Designing a nanobody against Tsr0427

The target is the Tsr0427 protein from Cyanophyceae: MISKCFDDGPANVILDLSKIEFIDSSGLGILVQLAKKAQERQGQLQIVTNPRVTQTVKLVRLENFLSLQPDLATAIAKISGESPSQ

The starting nanobody, numbered sequentially along its chain: QVKLQESGGGLVQPGESLTLSCAVSVRDLSDYVMGWYRQAPGKQREMVASIFAFGFTIYLDSVKGRFTVSRDNTKNTVKLQMNSLKPEDTAIYYCNAIRLSPSEPGEYWGQGTQVTVSS

In silico complex, binder last:
């Protein structure tokens, strides 16, 4: 049984963390895992953040592994920029 | 007060291995994101490996497949197994601990251990 053709429909995900006040180490680990899985499926994980979550992400040096956006509109624009000419 | 003590550095030949160890003076290591950073002469400090409390790991691309980070929350130790060492790996290696807590946040560093890979 051979299949190199997984049909990985669009795997773009927006995760809205704008209303949380705190994220712990296990939550950060899950975010990185999700971002890597999205990339493997040729999609994106875009994270709507707030200043406190952003500060935490920077503290653990994850800002270059996670795509953080200040609001939902910006996160949507990032995903739309990868859509083929539609 | 959080104290971090690195050990295991030294001078090695290319292709050899070293194991760095970090003893952490805390009550519960599971409250911390642990990591290894390095700083070579003339360069900025960079993350080499990070390990979260439940075992998720992140590595610098240039060390993937050669370095392995691990933690033992029972012994409050973190280790970095460094295989297939290259001259480019020459640096001071620092253990790092980050407590993510709304009440007691903190970031802590060891004093570093020198790793030198002869060219």
């Amino acid at each position: 049984m051979i299949s190199k053709c997984f049909d990985d429909g669009p795997a773009n995900v927006i995760l809205d963390l704008s209303k949380i006040e705190f994220i712990d180490s296990s939550g950060l680990g899950i975010l990185v895992q999700l971002a890597k899985k999205a990339q493997e499926r040729q999609g994106q994980l875009q994270i709507v953040t707030n200043p406190r979550v952003t500060q935490t992400v920077k503290l653990v040096r994850l800002e270059n592994f996670l795509s953080l956006q200040p609001d939902l509109a910006t996160a949507i624009a990032k995903i739309s920029g990868e859509s083929p000419s539609q | 007060q959080v104290k971090l003590q690195e050990s295991g550095g030294g001078l090695v030949q290319p292709g050899e291995s070293l194991t760095l160890s970090c003893a952490v003076s805390v009550r519960d290591l599971s409250d911390y994101v642990m990591g290894w950073y390095r700083q070579a002469p003339g360069k900025q400090r960079e993350m080499v490996a990070s390990i979260f409390a439940f075992g998720f790991t992140i590595y610098l691309d240039s060390v993937k497949g050669r370095f392995t980070v691990s933690r033992d929350n029972t012994k409050n130790t973190v280790k970095l197994q460094m295989n297939s060492l290259k001259p480019e790996d020459t640096a001071i290696y620092y253990c790092n601990a980050i407590r993510l807590s709304p009440s007691e946040p903190g970031e802590y560093w060891g004093q570093g251990t020198q790793v030198t890979v002869s060219s």

All structures and outcomes here are computed, so the verdicts reflect predicted interfaces rather than measured affinities.

What happens if Ile58Glu puts a charge into the binder's CDR2?

Prediction: The mutation is harmless by the calculation, and the starting design remains the baseline. Ile58 packs against target Leu62 and Phe65, whereas glutamate only grazes Phe65. That hydrophobic contact appears dispensable.

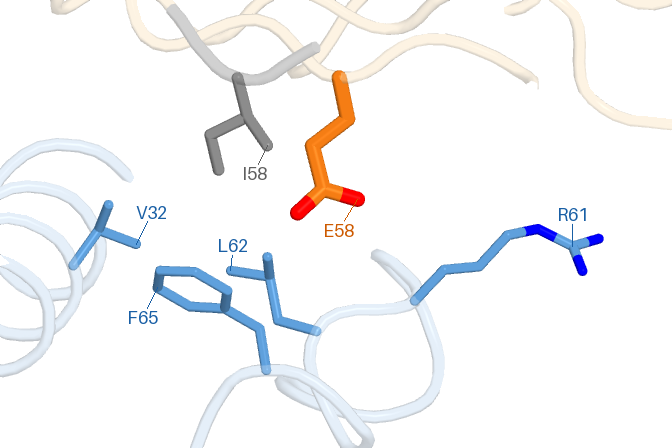
Ile58Glu near target Leu62 and Phe65, with the old side chain gray, the new one orange and the target's residues blue. Dashes in these pictures mark polar contacts in a single prediction; some don't hold up in repeat predictions, and the text doesn't count them.

How does the binder take Val33Ile in CDR1 with Leu100Gln in CDR3?

Prediction: This mutant is strongly disfavored by the calculation and is dropped. In the baseline, Val33 brushes target Ser25, and Leu100 rests on Asp24, Ser25, Thr56 and Val60. The mutant cannot be placed reliably on the target. A polar amide may suit the leucine's site poorly, but either mutation could be responsible.

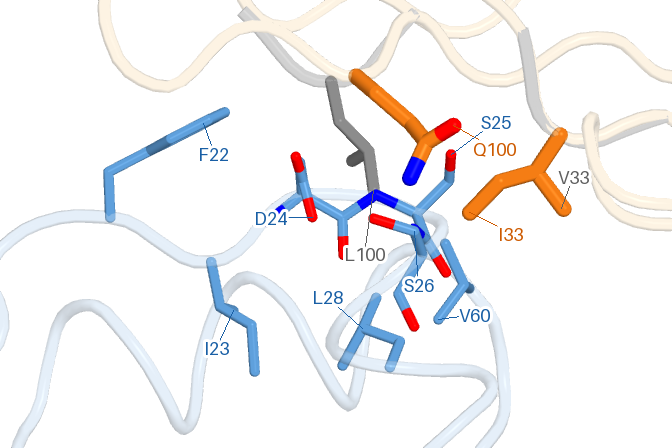
Leu100Gln and Val33Ile near target Asp24, Ser25 and Val60.

What about Ile58Leu together with Pro105Gln in CDR3?

Prediction: The pair is predicted to bind more tightly and becomes the baseline. Residue 58 trades target Leu62 and Phe65 for Arg61, while Gln105 reaches Phe22 from a position that had no stable contact. The added reach may help, though the two mutations cannot be judged separately.

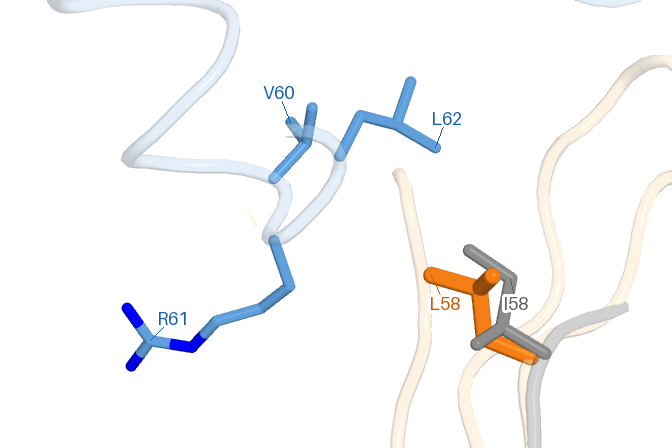
Ile58Leu beside target Val60, Arg61 and Leu62.

Can CDR2 give up a ring while CDR3 gains one, through Phe56Leu and Ile98Tyr?

Prediction: The mutant is far inferior by the score, so the baseline stands. Binder Phe56 covers target Val32, Lys36, Leu62 and Phe65, and Ile98 lies against Leu59 and Val60. No trustworthy binding arrangement emerges for the mutant. Leucine may cover too little, tyrosine may crowd its site, or both.

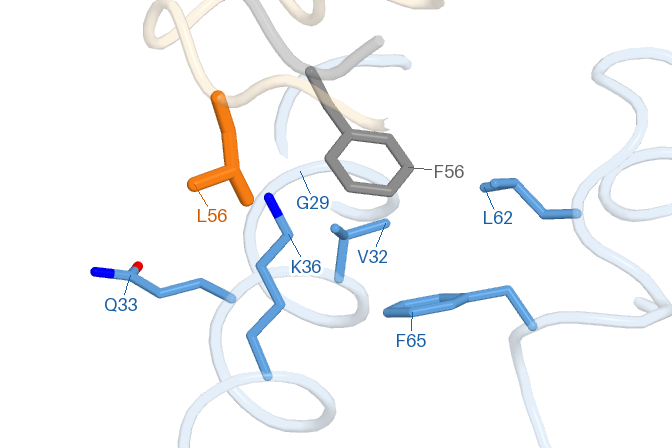
Phe56Leu among target Val32, Lys36, Leu62 and Phe65.

What follows from Phe54Val in CDR2 and Ser101Asp in CDR3?

Prediction: Binding is predicted to be weaker, and neither mutation is kept. Phe54 lies on the target helix at Leu28, Gly29 and Val32, while the shorter valine only skims Gly29 and Gln33. Residue 101 grazes target Phe22 either way. The lost packing is a plausible cause, although the new charge may also matter.

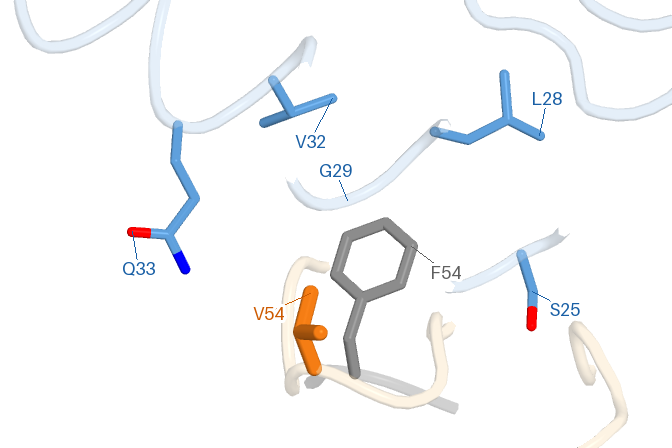
Phe54Val facing target Leu28, Gly29, Val32 and Gln33.

How does a polar ring fare, with Phe54His accompanied by Ile98Met?

Prediction: The calculation disfavors this mutant, leaving the baseline in place. Histidine meets target Ser26 instead of Leu28, Gly29 and Val32. Methionine keeps the isoleucine's partners, Leu59 and Val60. Of the two positions, only 54 changes partners, but a more flexible chain at 98 could carry its own cost.

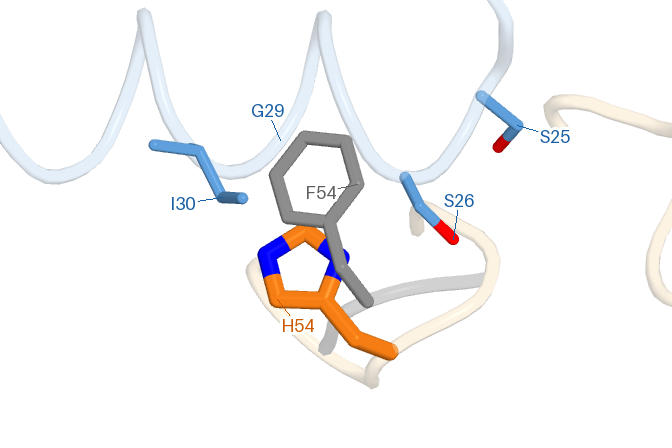
Phe54His near target Ser25, Ser26 and Gly29.

And what does Phe54Asn do on its own?

Prediction: It is predicted to bind far better and becomes the baseline. Asparagine gives up target Leu28 and Val32 and settles against Ser26 and Gly29. Elsewhere, the backbone of binder Tyr32 gains a hydrogen bond to target Ser25, and binder Leu58 meets Lys36, although binder Lys64 also approaches that like charge. A compact polar side chain probably suits this stretch of small helix residues and lets the neighboring loops seat better.

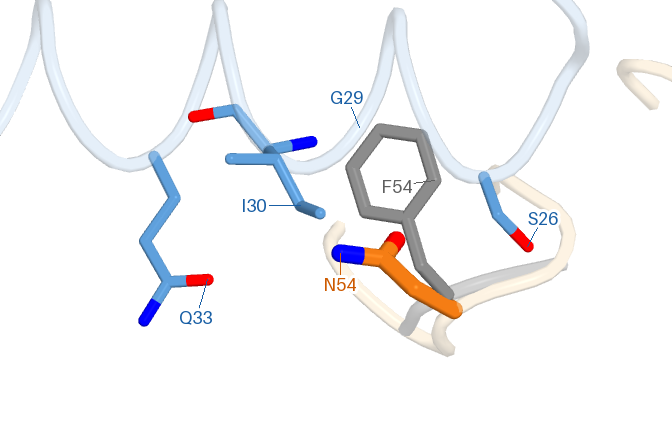
Phe54Asn beside target Ser26 and Gly29.

What if Asn54Tyr is combined with Leu100Thr?

Prediction: The combination is predicted to be very harmful and is discarded. Tyrosine contacts target Ser26 and Ile30, losing Gly29. Threonine keeps Thr56 and bonds to the backbone of Ser25, but lets go of Phe22, Asp24 and Leu28. The backbones of binder Tyr32 and Ala53 lose hydrogen bonds to target Ser25, and binder Tyr37 loses one to Arg61. New backbone bonds from binder Ser30 to Ser25 and from binder Thr57 to Lys36 evidently do not compensate.

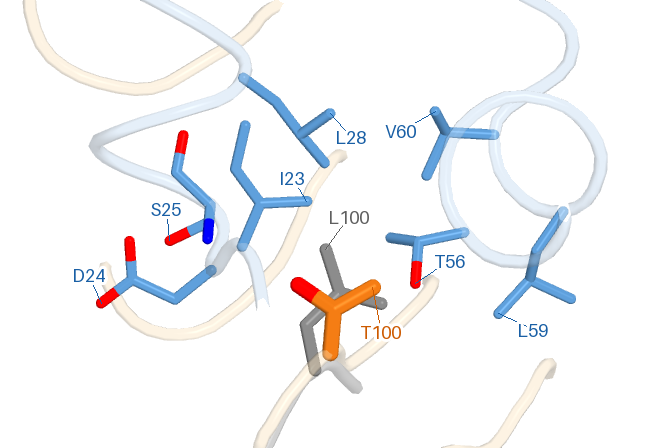
Leu100Thr near target Ser25, Leu28 and Thr56.

How does Leu100Thr behave when its partner is Tyr32Thr in CDR1?

Prediction: This mutant is inferior by the score, and the baseline holds. Residue 32 retains its backbone bond to target Ser25. Thr100 touches Asp24 and Thr56 and bonds to the Ser25 backbone, but again misses Phe22 and Leu28. The pattern suggests that hydrophobic packing matters more here than an extra hydrogen bond, though Leu100Thr is not tested alone.

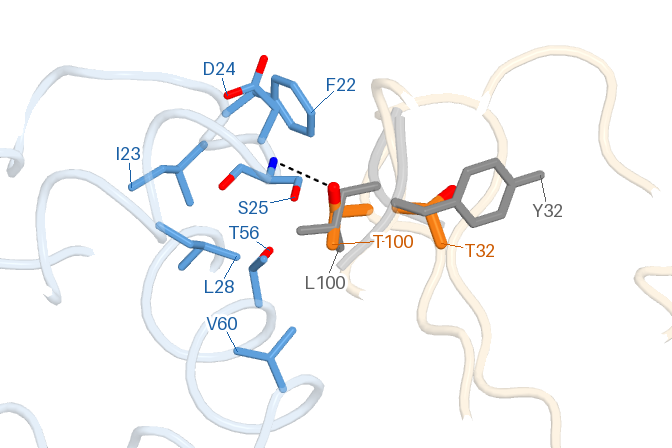
Leu100Thr and Tyr32Thr near target Phe22, Ser25 and Leu28.

Does shortening a CDR3 amide with Gln105Asn matter?

Prediction: The score is about unchanged, so glutamine stays. In the baseline, Gln105 hydrogen-bonds to target Thr56, whereas asparagine leans on Leu59. Binder Leu58 loses target Lys36 and Leu100 loses Leu28, while the backbone of binder Thr57 bonds to Lys36. These exchanges seem to balance.

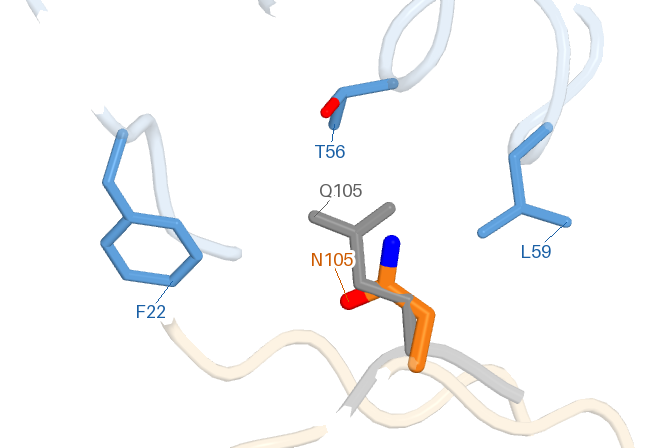
Gln105Asn near target Thr56 and Leu59.

What comes of the neighboring CDR2 mutations Phe52Tyr and Ala53Gly?

Prediction: The pair is favored by the calculation and is carried forward as the baseline. Tyrosine keeps the ring's packing on target Leu28, Gly29, Val32 and Leu62. Ala53 already bonds to Ser25 through its backbone, but Gly53 bonds to both Ser25 and Ser26, including a backbone-to-backbone link with Ser25. Binder Asn54 adds a backbone bond to Ser26, while Leu58 leaves target Lys36. Removing the methyl may let the loop approach the helix more closely, although tyrosine could share the credit.

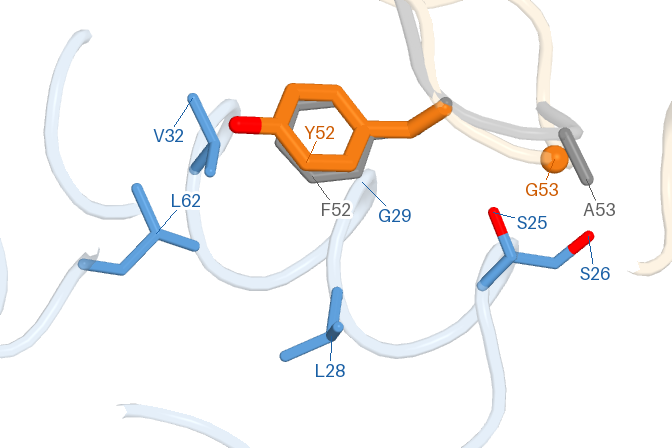
Phe52Tyr and Ala53Gly against target Ser25, Ser26, Leu28 and Val32.

What is the effect of stiffening CDR3 with Ser103Pro?

Prediction: The calculation is indifferent, and serine is retained. Neither residue makes lasting contact with the target, and the loop apparently accommodates proline.

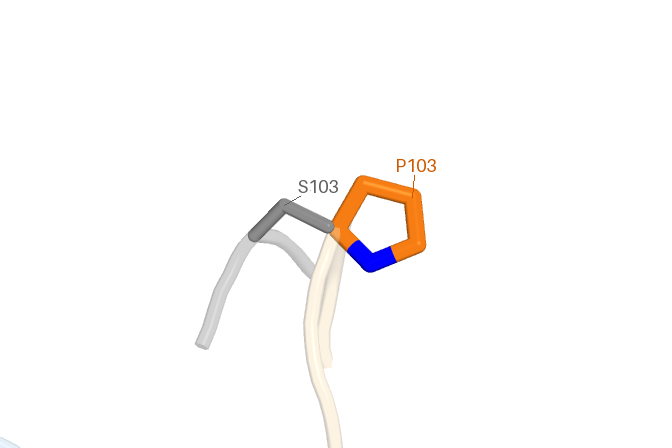
Ser103Pro, with no target residue near enough to draw.

What happens when Asn54Gly places a second glycine in this part of CDR2?

Prediction: The mutant is predicted to bind more weakly, so Asn54 stays. Glycine only grazes target Ser26, losing the backbone bond to it and the packing on Gly29. Binder Phe56 shifts from target Val32 and Lys36 to Gly29. Binder Thr57 gains a backbone bond to Lys36 and binder Lys64 moves away from that charge, apparently to little avail. Position 54 seems to need a side chain to hold the loop in place.

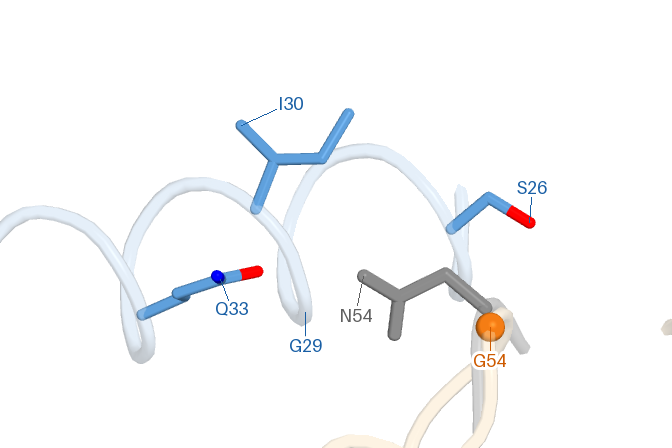
Asn54Gly beside target Ser26 and Gly29.

How do Tyr32Phe and Leu100Pro fare together?

Prediction: They are harmless by the score, with no gain to displace the baseline. Phe32 keeps the backbone bond to target Ser25, which needs no side-chain hydroxyl. Proline holds Asp24 and Leu28 and exchanges Phe22 and Thr56 for Ser25. Binder Val33 gains a backbone bond to Ser25 as Gln105 loses its bond to Thr56. Proline's nonpolar ring may preserve enough of the leucine's packing.

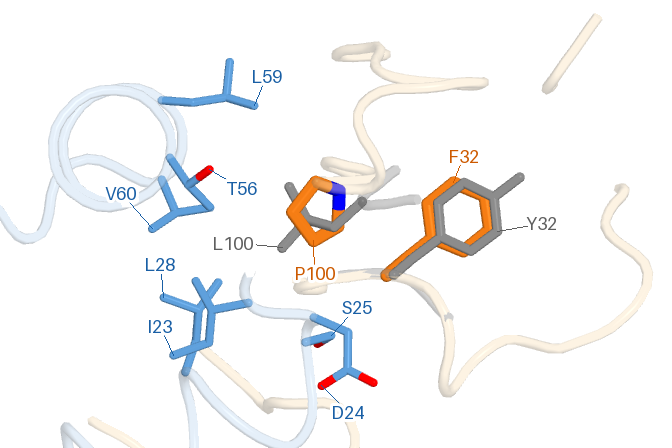
Leu100Pro and Tyr32Phe near target Asp24, Ser25 and Leu28.

What if CDR3 receives both Ile98Val and Glu107Trp?

Prediction: Worse binding is expected, and the mutant is set aside. Valine still meets target Leu59 and Val60. Tryptophan rests on Leu59 but cannot replace the glutamate's salt bridge to Arg61, and binder Tyr37 loses its hydrogen bond to that arginine too. The Thr57 backbone bond to target Lys36 appears again as binder Lys64 withdraws. Depriving Arg61 of its polar partners is the likeliest cost, though the smaller valine may contribute.

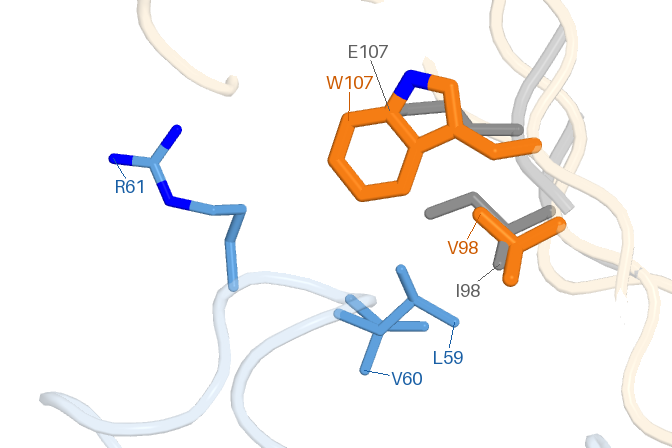
Ile98Val and Glu107Trp near target Leu59, Val60 and Arg61.

What do Leu58Ser in CDR2 and Pro102Arg in CDR3 do?

Prediction: The score hardly moves, and the baseline is kept. Leu58 packs on target Val32 and Phe65, while serine just brushes Lys36. Arg102 stays on target Phe22 but lacks the proline's backbone bond to Arg52. Binder Tyr52 also loses Leu62, and Leu100 loses Phe22. The contacts do not explain why these losses cost so little.

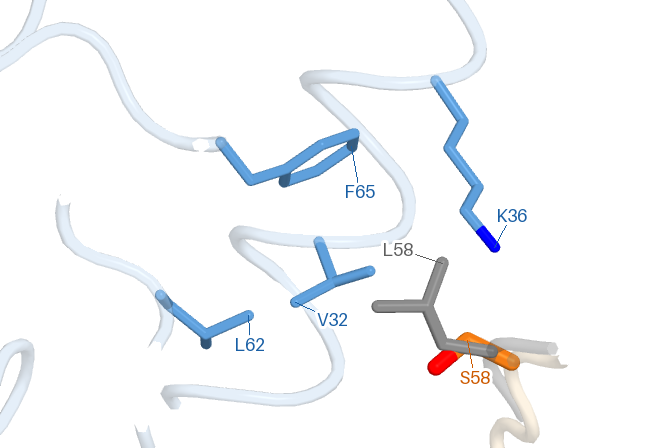
Leu58Ser near target Val32, Lys36 and Phe65.

How does the binder respond to Tyr52Trp in CDR2 with Asn96Pro in CDR3?

Prediction: The calculation strongly disfavors the pair, and neither is adopted. Tryptophan keeps the tyrosine's partners and adds target Val60, which binder Leu100 now reaches too. Proline loses the asparagine's faint contact with Arg61. Hydrogen bonds vanish from binder Tyr32 to Ser25, Asn54 to Ser26 and Tyr37 to Arg61. The larger ring may push the binder out of position, or proline may distort the base of CDR3.

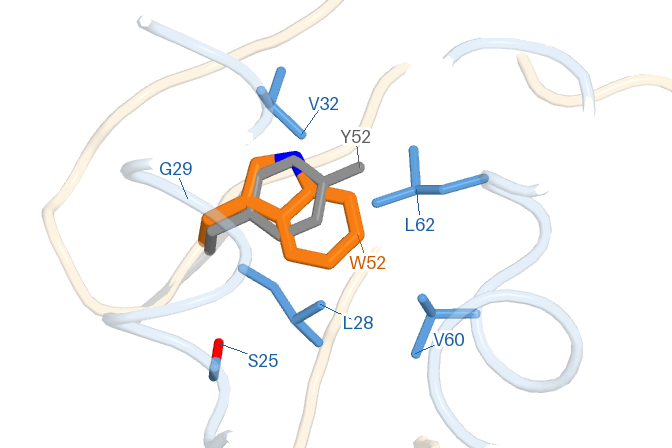
Tyr52Trp among target Leu28, Val32, Val60 and Leu62.

The best design carries Phe52Tyr, Ala53Gly, Phe54Asn, Ile58Leu and Pro105Gln. It is predicted to bind far better than the start, with a confidently modelled interface.

Its sequence is: QVKLQESGGGLVQPGESLTLSCAVSVRDLSDYVMGWYRQAPGKQREMVASIYGNGFTLYLDSVKGRFTVSRDNTKNTVKLQMNSLKPEDTAIYYCNAIRLSPSEQGEYWGQGTQVTVSS

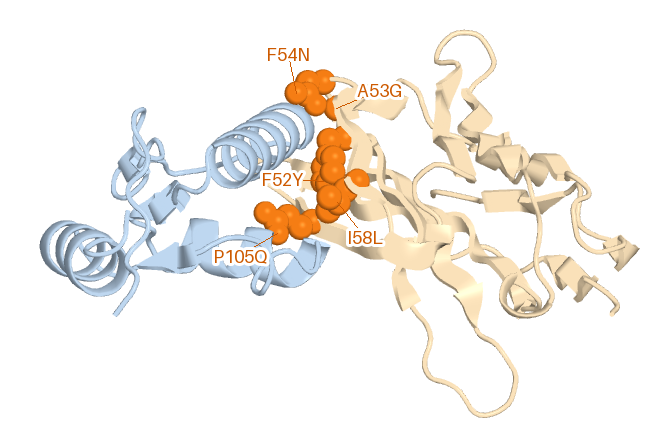
The final complex, with the target pale blue, the binder pale orange and the mutated side chains as orange spheres.

What, then, does this target want? The predictions favor binder backbone hydrogen bonds to target Ser25 and Ser26, made by residue 32, Gly53 and Asn54. Asparagine at 54 has the clearest support, outperforming both phenylalanine and glycine in single mutations. They also favor tyrosine or phenylalanine at binder position 52 over target Leu28, Val32 and Leu62, with Phe56 alongside, Ile98 against target Leu59 and Val60, and a nonpolar residue at 100 near target Leu28. Target Arg61 is best served by the acidic Glu107 and framework Tyr37. Binder positions 58, 102, 103 and 105 appear more forgiving.

The predictions advise against bulk or a bare glycine at 54 and, on the evidence of paired mutations, against polar residues at 100, losing the charge at 107, or gaining packing at the expense of the hydrogen bonds to target Ser25, Ser26 and Arg61.